# Tuning a minibinder against a CATRA-associated small protein

Our target is the CATRA-Associated Small Protein domain-containing protein from Pseudonocardiaceae.

Target sequence: MLEREARNDALDVLDDLLGWELPSDRWPEVSARLTALAAAVRANDSAGVTAATVQLELISPLMGPGMGKEPTVPPTDAVREQQAEIVDSLRDKPDDDHPRTG

Starting binder: SRRKFVRRAFELLKNKKGEELKEAAEKEFEENNISEEEAEEIIDEVERLYKENGLEFSEKKRKFLRRLFKAVINAVEARKAQ

Predicted starting complex, target first:
């Protein structure tokens, strides 16, 4: 089971990600970090989920490396699919407070 | 010394982004043995410094700092457990 804070933090950043605009060559790096997040979610590894969530934020437009004057684009279809799969996985898992749905 | 740490954290957050920010935060937290309880106090103090300097301190930035500091503390603790 994932801790509520780790789950909610991941969902917050995943939702923010849909509005990011980044240089086209940055999106493969985001995809790799989404892969790491998905693996931590499958493992119910709350510390791993927190770490992967921060790694996503560290590459974001707000907190990541400068982009200079390069054109930016929204997420690719592949990244959107990865994001949706992780969100669905997080919603299917009970948190550690209220496992009411059995 | 706590005020010096808060000033250093403020400067670090202003001047660094991405992996440089994470690495610098890990070094500072490890050298000063910062706990989770202290991390919350530090965020409050950094927010005050942002406002005193006319800088924006959004709810999104606050949430990011909380997540970053938790990840940093976890990483420092993992290194000590080796």
């Amino acid at each position: 089971m994932l801790e509520r804070e780790a789950r909610n933090d991941a969902l917050d950043v995943l939702d923010d990600l849909l509005g990011w605009e980044l240089p086209s060559d940055r999106w493969p790096e985001v995809s790799a970090r989404l892969t790491a997040l998905a693996a931590a979610v499958r493992a119910n590894d709350s510390a791993g989920v927190t770490a992967a969530t921060v790694q996503l934020e560290l590459i974001s437009p707000l907190m990541g490396p400068g982009m200079g004057k390069e054109p930016t684009v929204p997420p690719t279809d592949a990244v959107r699919e990865q994001q949706a799969e992780i969100v669905d996985s997080l919603r299917d898992k009970p948190d550690d407070d209220h496992p009411r749905t059995g | 010394s706590r005020r010096k740490f808060v000033r250093r954290a403020f400067e670090l957050l202003k001047n660094k982004k991405g992996e440089e920010l994470k690495e610098a935060a890990e070094k500072e937290f490890e050298e000063n043995n910062i706990s989770e309880e202290e991390a919350e106090e530090i965020i409050d103090e950094v927010e005050r410094l942002y406002k005193e300097n006319g800088l924006e301190f959004s709810e999104k930035k606050r949430k990011f700092l909380r997540r970053l500091f938790k990840a940093v503390i976890n990483a420092v603790e993992a290194r000590k457990a080796q």

Every structure and outcome here comes from computation, not from an experiment.

## 1. K17R/R67Q/K70E

The model's verdict on K17R/R67Q/K70E is impaired binding to the target. In the binder's fourth helix, R67 forms salt bridges with target D9, D12 and E57, and K70 with target E3 and E5. Glutamine gives up the first set, while glutamate puts negative charge beside target E3, E5 and D9. In a binder loop, R17 loses the lysine's hold on target L62 and M63. Charge mismatch is a plausible cause, but no substitution is isolated, and the starting design remains the incumbent.

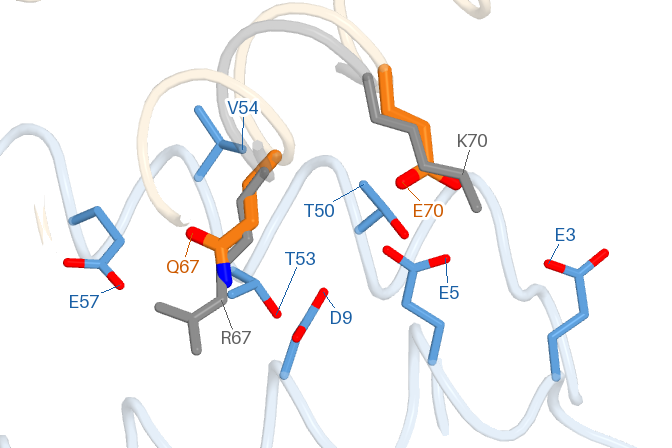
R67Q and K70E near target E3, E5, D9 and E57, with old side chains gray, new ones orange and target residues blue. Dashes in these pictures mark polar contacts in a single prediction; the description keeps to bonds found in a majority of the models.

## 2. R67A

If we make R67A, binding is probably badly compromised. Alanine touches target E57 but cannot replace the arginine's salt bridges, and binder K17 and K22 also lose their contacts. We can infer that arginine helps anchor this pose, so we keep it.

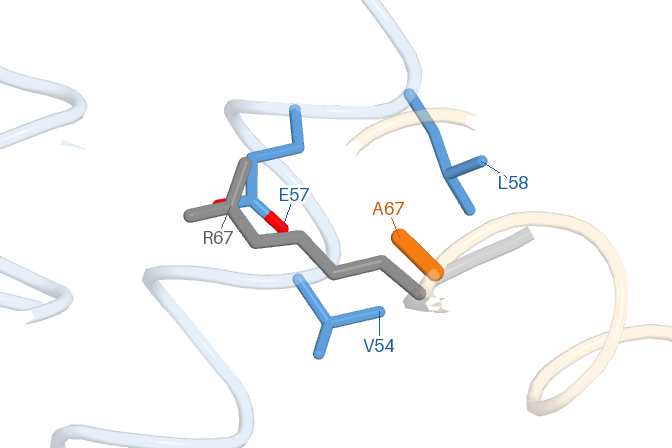
R67A near target V54, E57 and L58, with the old binder laid onto the new pose.

## 3. K61Y/R67D/L68I

Next comes K61Y/R67D/L68I, and predicted affinity is roughly maintained. That is surprising, since the new aspartate faces like charges at target D9 and E57. But the pose shifts. Along the binder's fourth helix, Y61 now lies against target L62 and M63, and I68 against L58 and M63, where their predecessors made only glancing contact with the target. Nonpolar packing may offset the lost salt bridges. The incumbent stays.

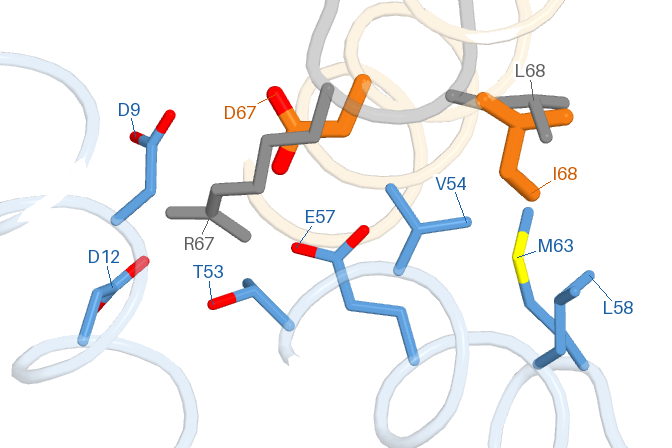
R67D and L68I near target D9, E57, L58 and M63.

## 4. F64V

If F64V is tested, it is expected to come out far behind the incumbent. Binder F64, also in the fourth helix, rests against target E57, L58 and M63. Valine no longer reaches L58, and binder K17 and G18 lose their grip on the target's L62–M63 loop. The smaller side chain probably underfills the site, and we discard it.

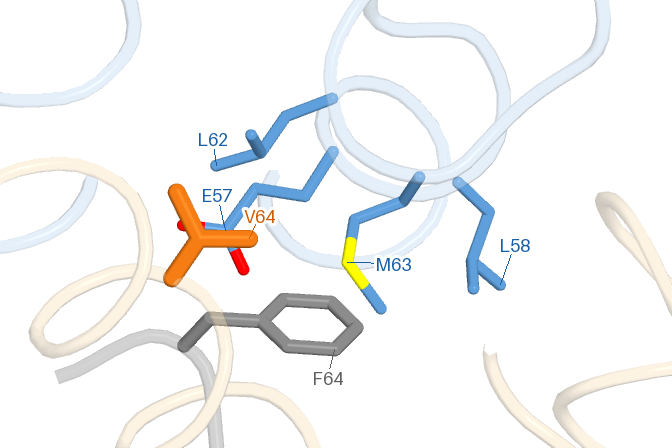
F64V among target E57, L58, L62 and M63.

## 5. R67W

Following R67W, the modelled complex is much less stable. The binder cannot be placed reliably, so we have no new contacts to read. A bulky, neutral ring presumably makes a poor replacement for a flexible cation among the target's carboxylates. Arginine stays.

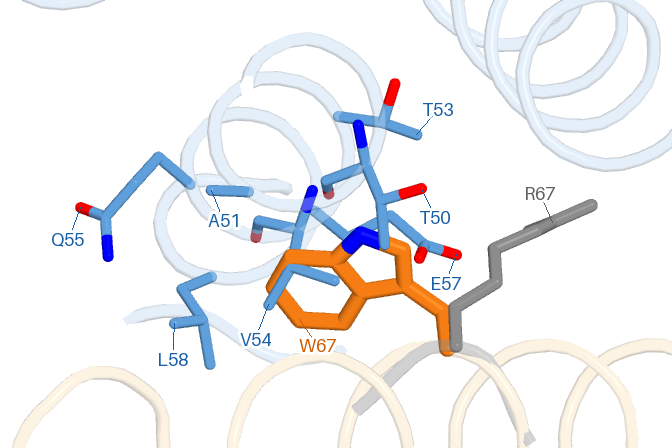
R67W near target T53, V54 and E57, with the variant laid onto the earlier design's pose.

## 6. K61H

For K61H, the model reports greatly improved binding. Where the lysine only grazed target M63, histidine settles against target L62. The nearby contacts reorganize too: binder L13 meets M63, and binder K16 touches L62 and hydrogen-bonds to the backbone of target P61, while binder K17 and G18 let go. A compact ring seems to suit this nonpolar loop better than a long, charged chain. This candidate becomes the incumbent.

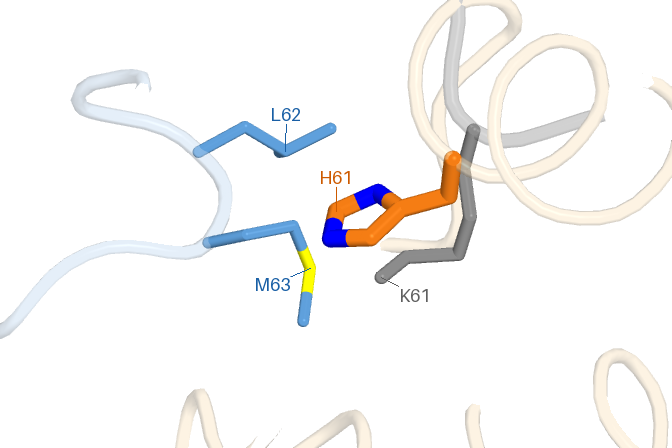
K61H beside target L62 and M63.

## 7. E37K/E56P/K80R

With E37K/E56P/K80R, binding would probably be about untouched. These binder positions, in the third helix, a loop and the fourth helix, make no lasting contact with the target before or after, which likely explains the tolerance. We carry none forward.

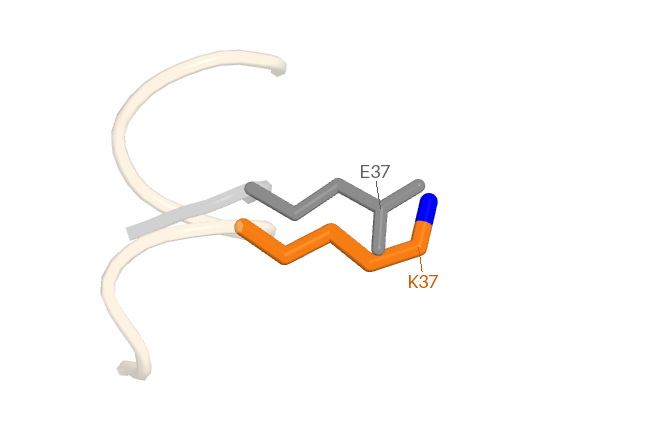
E37K, with no target residue close enough to draw.

## 8. H61F/F64D/L68Q

Now take H61F/F64D/L68Q, for which predicted affinity is sharply worsened. No dependable pose emerges. Binder F64 and L68 both turn polar, and the aspartate replaces a ring that sat against target E57, L58 and M63. Lost hydrophobic contact and charge repulsion are reasonable suspects, but we cannot judge H61F separately. The incumbent holds.

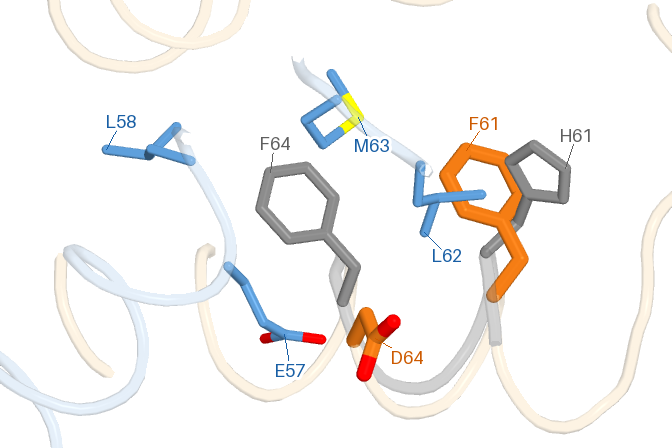
F64D and H61F near target E57, L58, L62 and M63, with the variant laid onto the earlier design's pose.

## 9. Y50F

Put to the test, Y50F should come out about level with the incumbent. Neither ring, in the binder's third helix, engages the target steadily, so the hydroxyl appears to matter little to the interface. We leave the tyrosine.

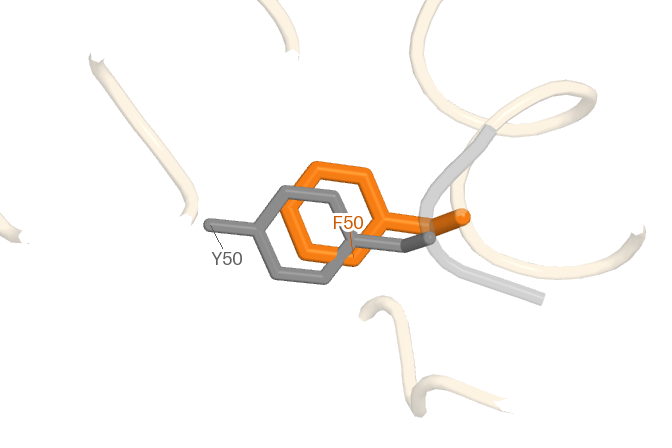
Y50F, with no target residue within drawing range.

## 10. K16Y/G18A/A71S

After K16Y/G18A/A71S, the computed complex is about equally stable. In the binder's loop, Y16 gives up the hydrogen bond to target P61 and merely skims L62 through P65. Binder positions 18 and 71 stay in light contact. Gains elsewhere may compensate, as binder K60, H61 and N74 pick up target L62, M63 and A47, respectively. The incumbent is unchanged.

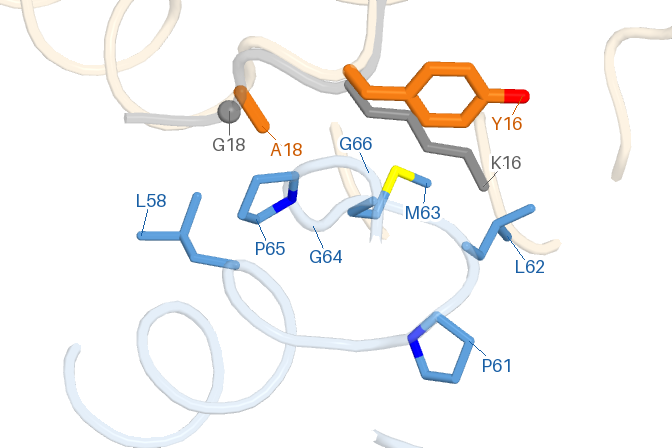
K16Y and G18A near target L58 and the P61–G66 stretch.

## 11. F64K/R67Q/A71V

The model's output for F64K/R67Q/A71V is severely impaired binding. Binder K64 makes salt bridges with target D16 and E57, and V71 fits more closely than alanine against target T50 and V54. But the phenylalanine's contact with target L58 is gone, as are all of the arginine's salt bridges. The new contacts apparently cannot make up for those losses, and we drop the candidate.

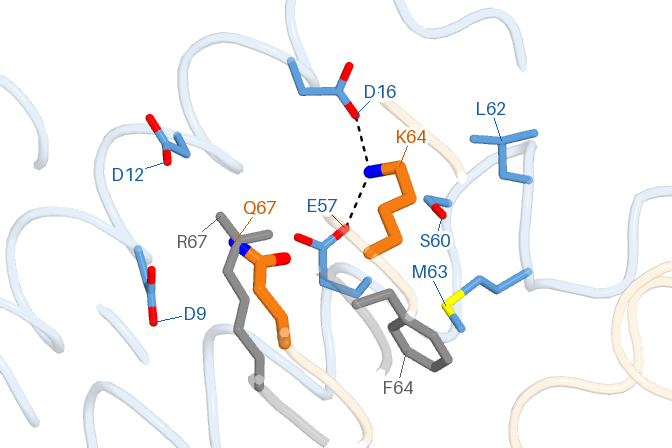
R67Q and F64K near target D9, D12, D16, E57 and M63.

## 12. F64W

Make F64W, and binding is likely to be heavily compromised. Tryptophan keeps target E57 and M63 but, like valine and lysine, misses L58. Binder K16 also slips off M63. Since both smaller and larger hydrophobic residues fare poorly, the site seems to select for shape. We retain phenylalanine.

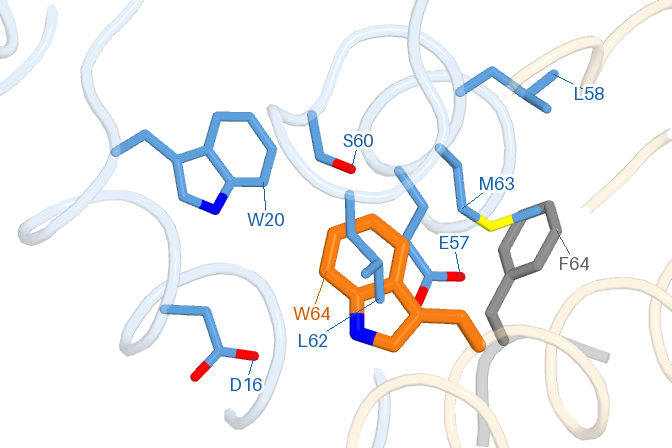
F64W near target W20, E57, L58 and M63.

## 13. K70E/A71V/N74D

For K70E/A71V/N74D, predicted affinity is greatly worsened. Further along the binder's fourth helix, E70 trades a light touch on target T50 for a place near the like-charged E5. Binder D74 loses the asparagine's slight contact with target A47 and T50, and binder H61 leaves target L62. Valine again meets target T50 and V54. Repulsion may contribute, but we cannot clear the valine, which appears in two losing candidates. The incumbent stands.

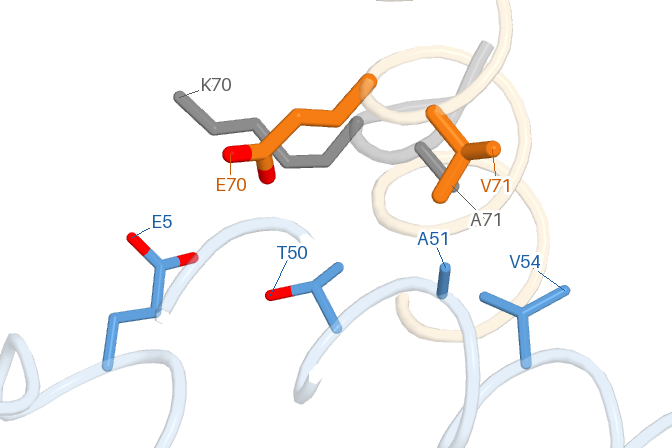
A71V and K70E near target E5, T50, A51 and V54.

## 14. S58T

If we try S58T, we expect it to finish roughly level with the incumbent. This binder loop position has no persistent contact with the target as either residue. A salt bridge appears between binder K70 and target E5, without evident benefit, and we keep serine.

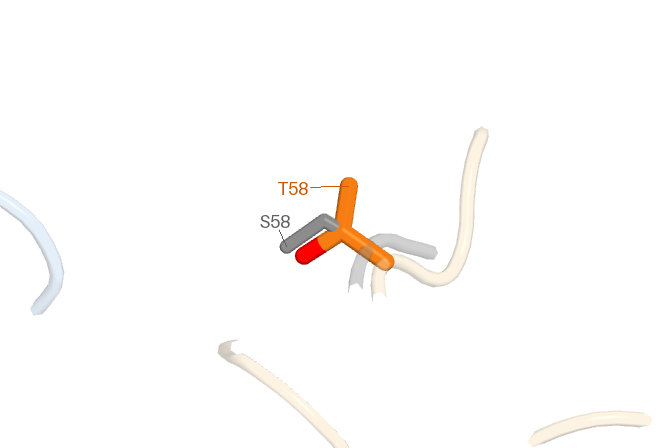
S58T, with no target residue near enough to show.

## 15. K60T

Following K60T, the complex is predicted to be less stable. Binder K60, early in the fourth helix, forms a salt bridge with target D16. The short, neutral threonine touches target L62 instead, and binder L13 and K16 lose contacts with the target loop. Lysine's charge and reach probably help hold this edge in place, so it stays.

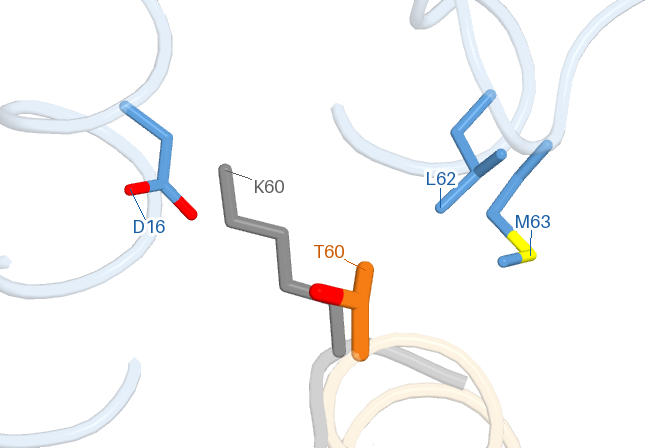
K60T near target D16, L62 and M63.

## 16. L13V/K22L/E40A

For L13V/K22L/E40A, the model gives improved binding. In the binder's first helix, V13 preserves the contact with target M63. In the second, L22 only brushes target Q55, and in the third, position 40 remains out of contact. The gains appear elsewhere: binder R66 forms salt bridges with target E5 and D9, and binder L68 closes against target V54. The substituted residues' own contacts do not explain the improvement, and we carry all three forward.

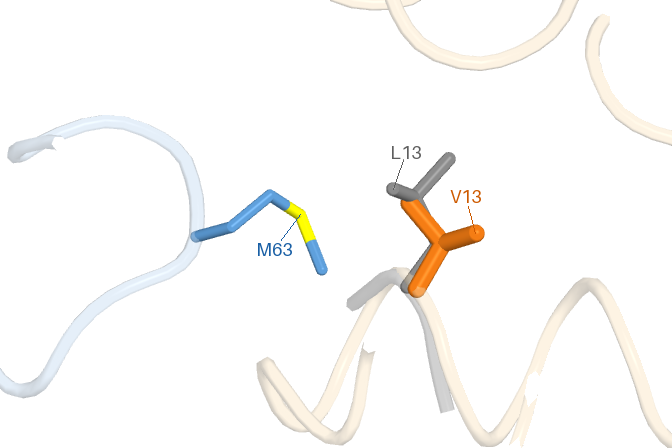
L13V beside target M63.

## What this target wants

Our best design combines K61H with L13V/K22L/E40A. It is predicted to bind far better than the start, with a confidently modelled interface.

Final binder: SRRKFVRRAFELVKNKKGEELLEAAEKEFEENNISEEEAAEIIDEVERLYKENGLEFSEKHRKFLRRLFKAVINAVEARKAQ

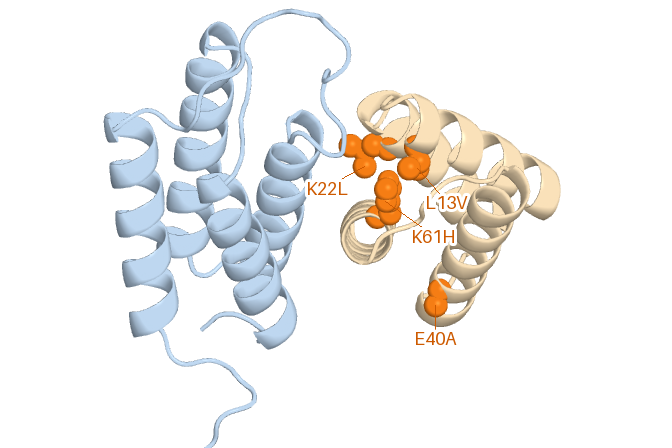
The final complex, with the target pale blue, the binder pale orange and side chains that differ from the start as orange spheres.

The predictions favor a binder whose fourth helix serves two kinds of surface. For the target's nonpolar L58, L62 and M63, they favor phenylalanine at binder position 64 and a ring at 61, where histidine has the clearest support. Binder V13 and K16 also hold the target loop, while binder L68, K70 and N74 extend the interface over target V54, T50 and A47.

For the target's acidic E5, D9, D12, D16 and E57, they favor long, positive side chains: R67 above all, then K60, with K63 and R66 adding salt bridges that are not tested individually.

They argue against resizing binder F64, making it charged, or removing R67 without compensating contacts, and more tentatively against glutamate at binder position 70. New contacts alone are not enough: here, the predicted gains come with F64 and R67 left in place.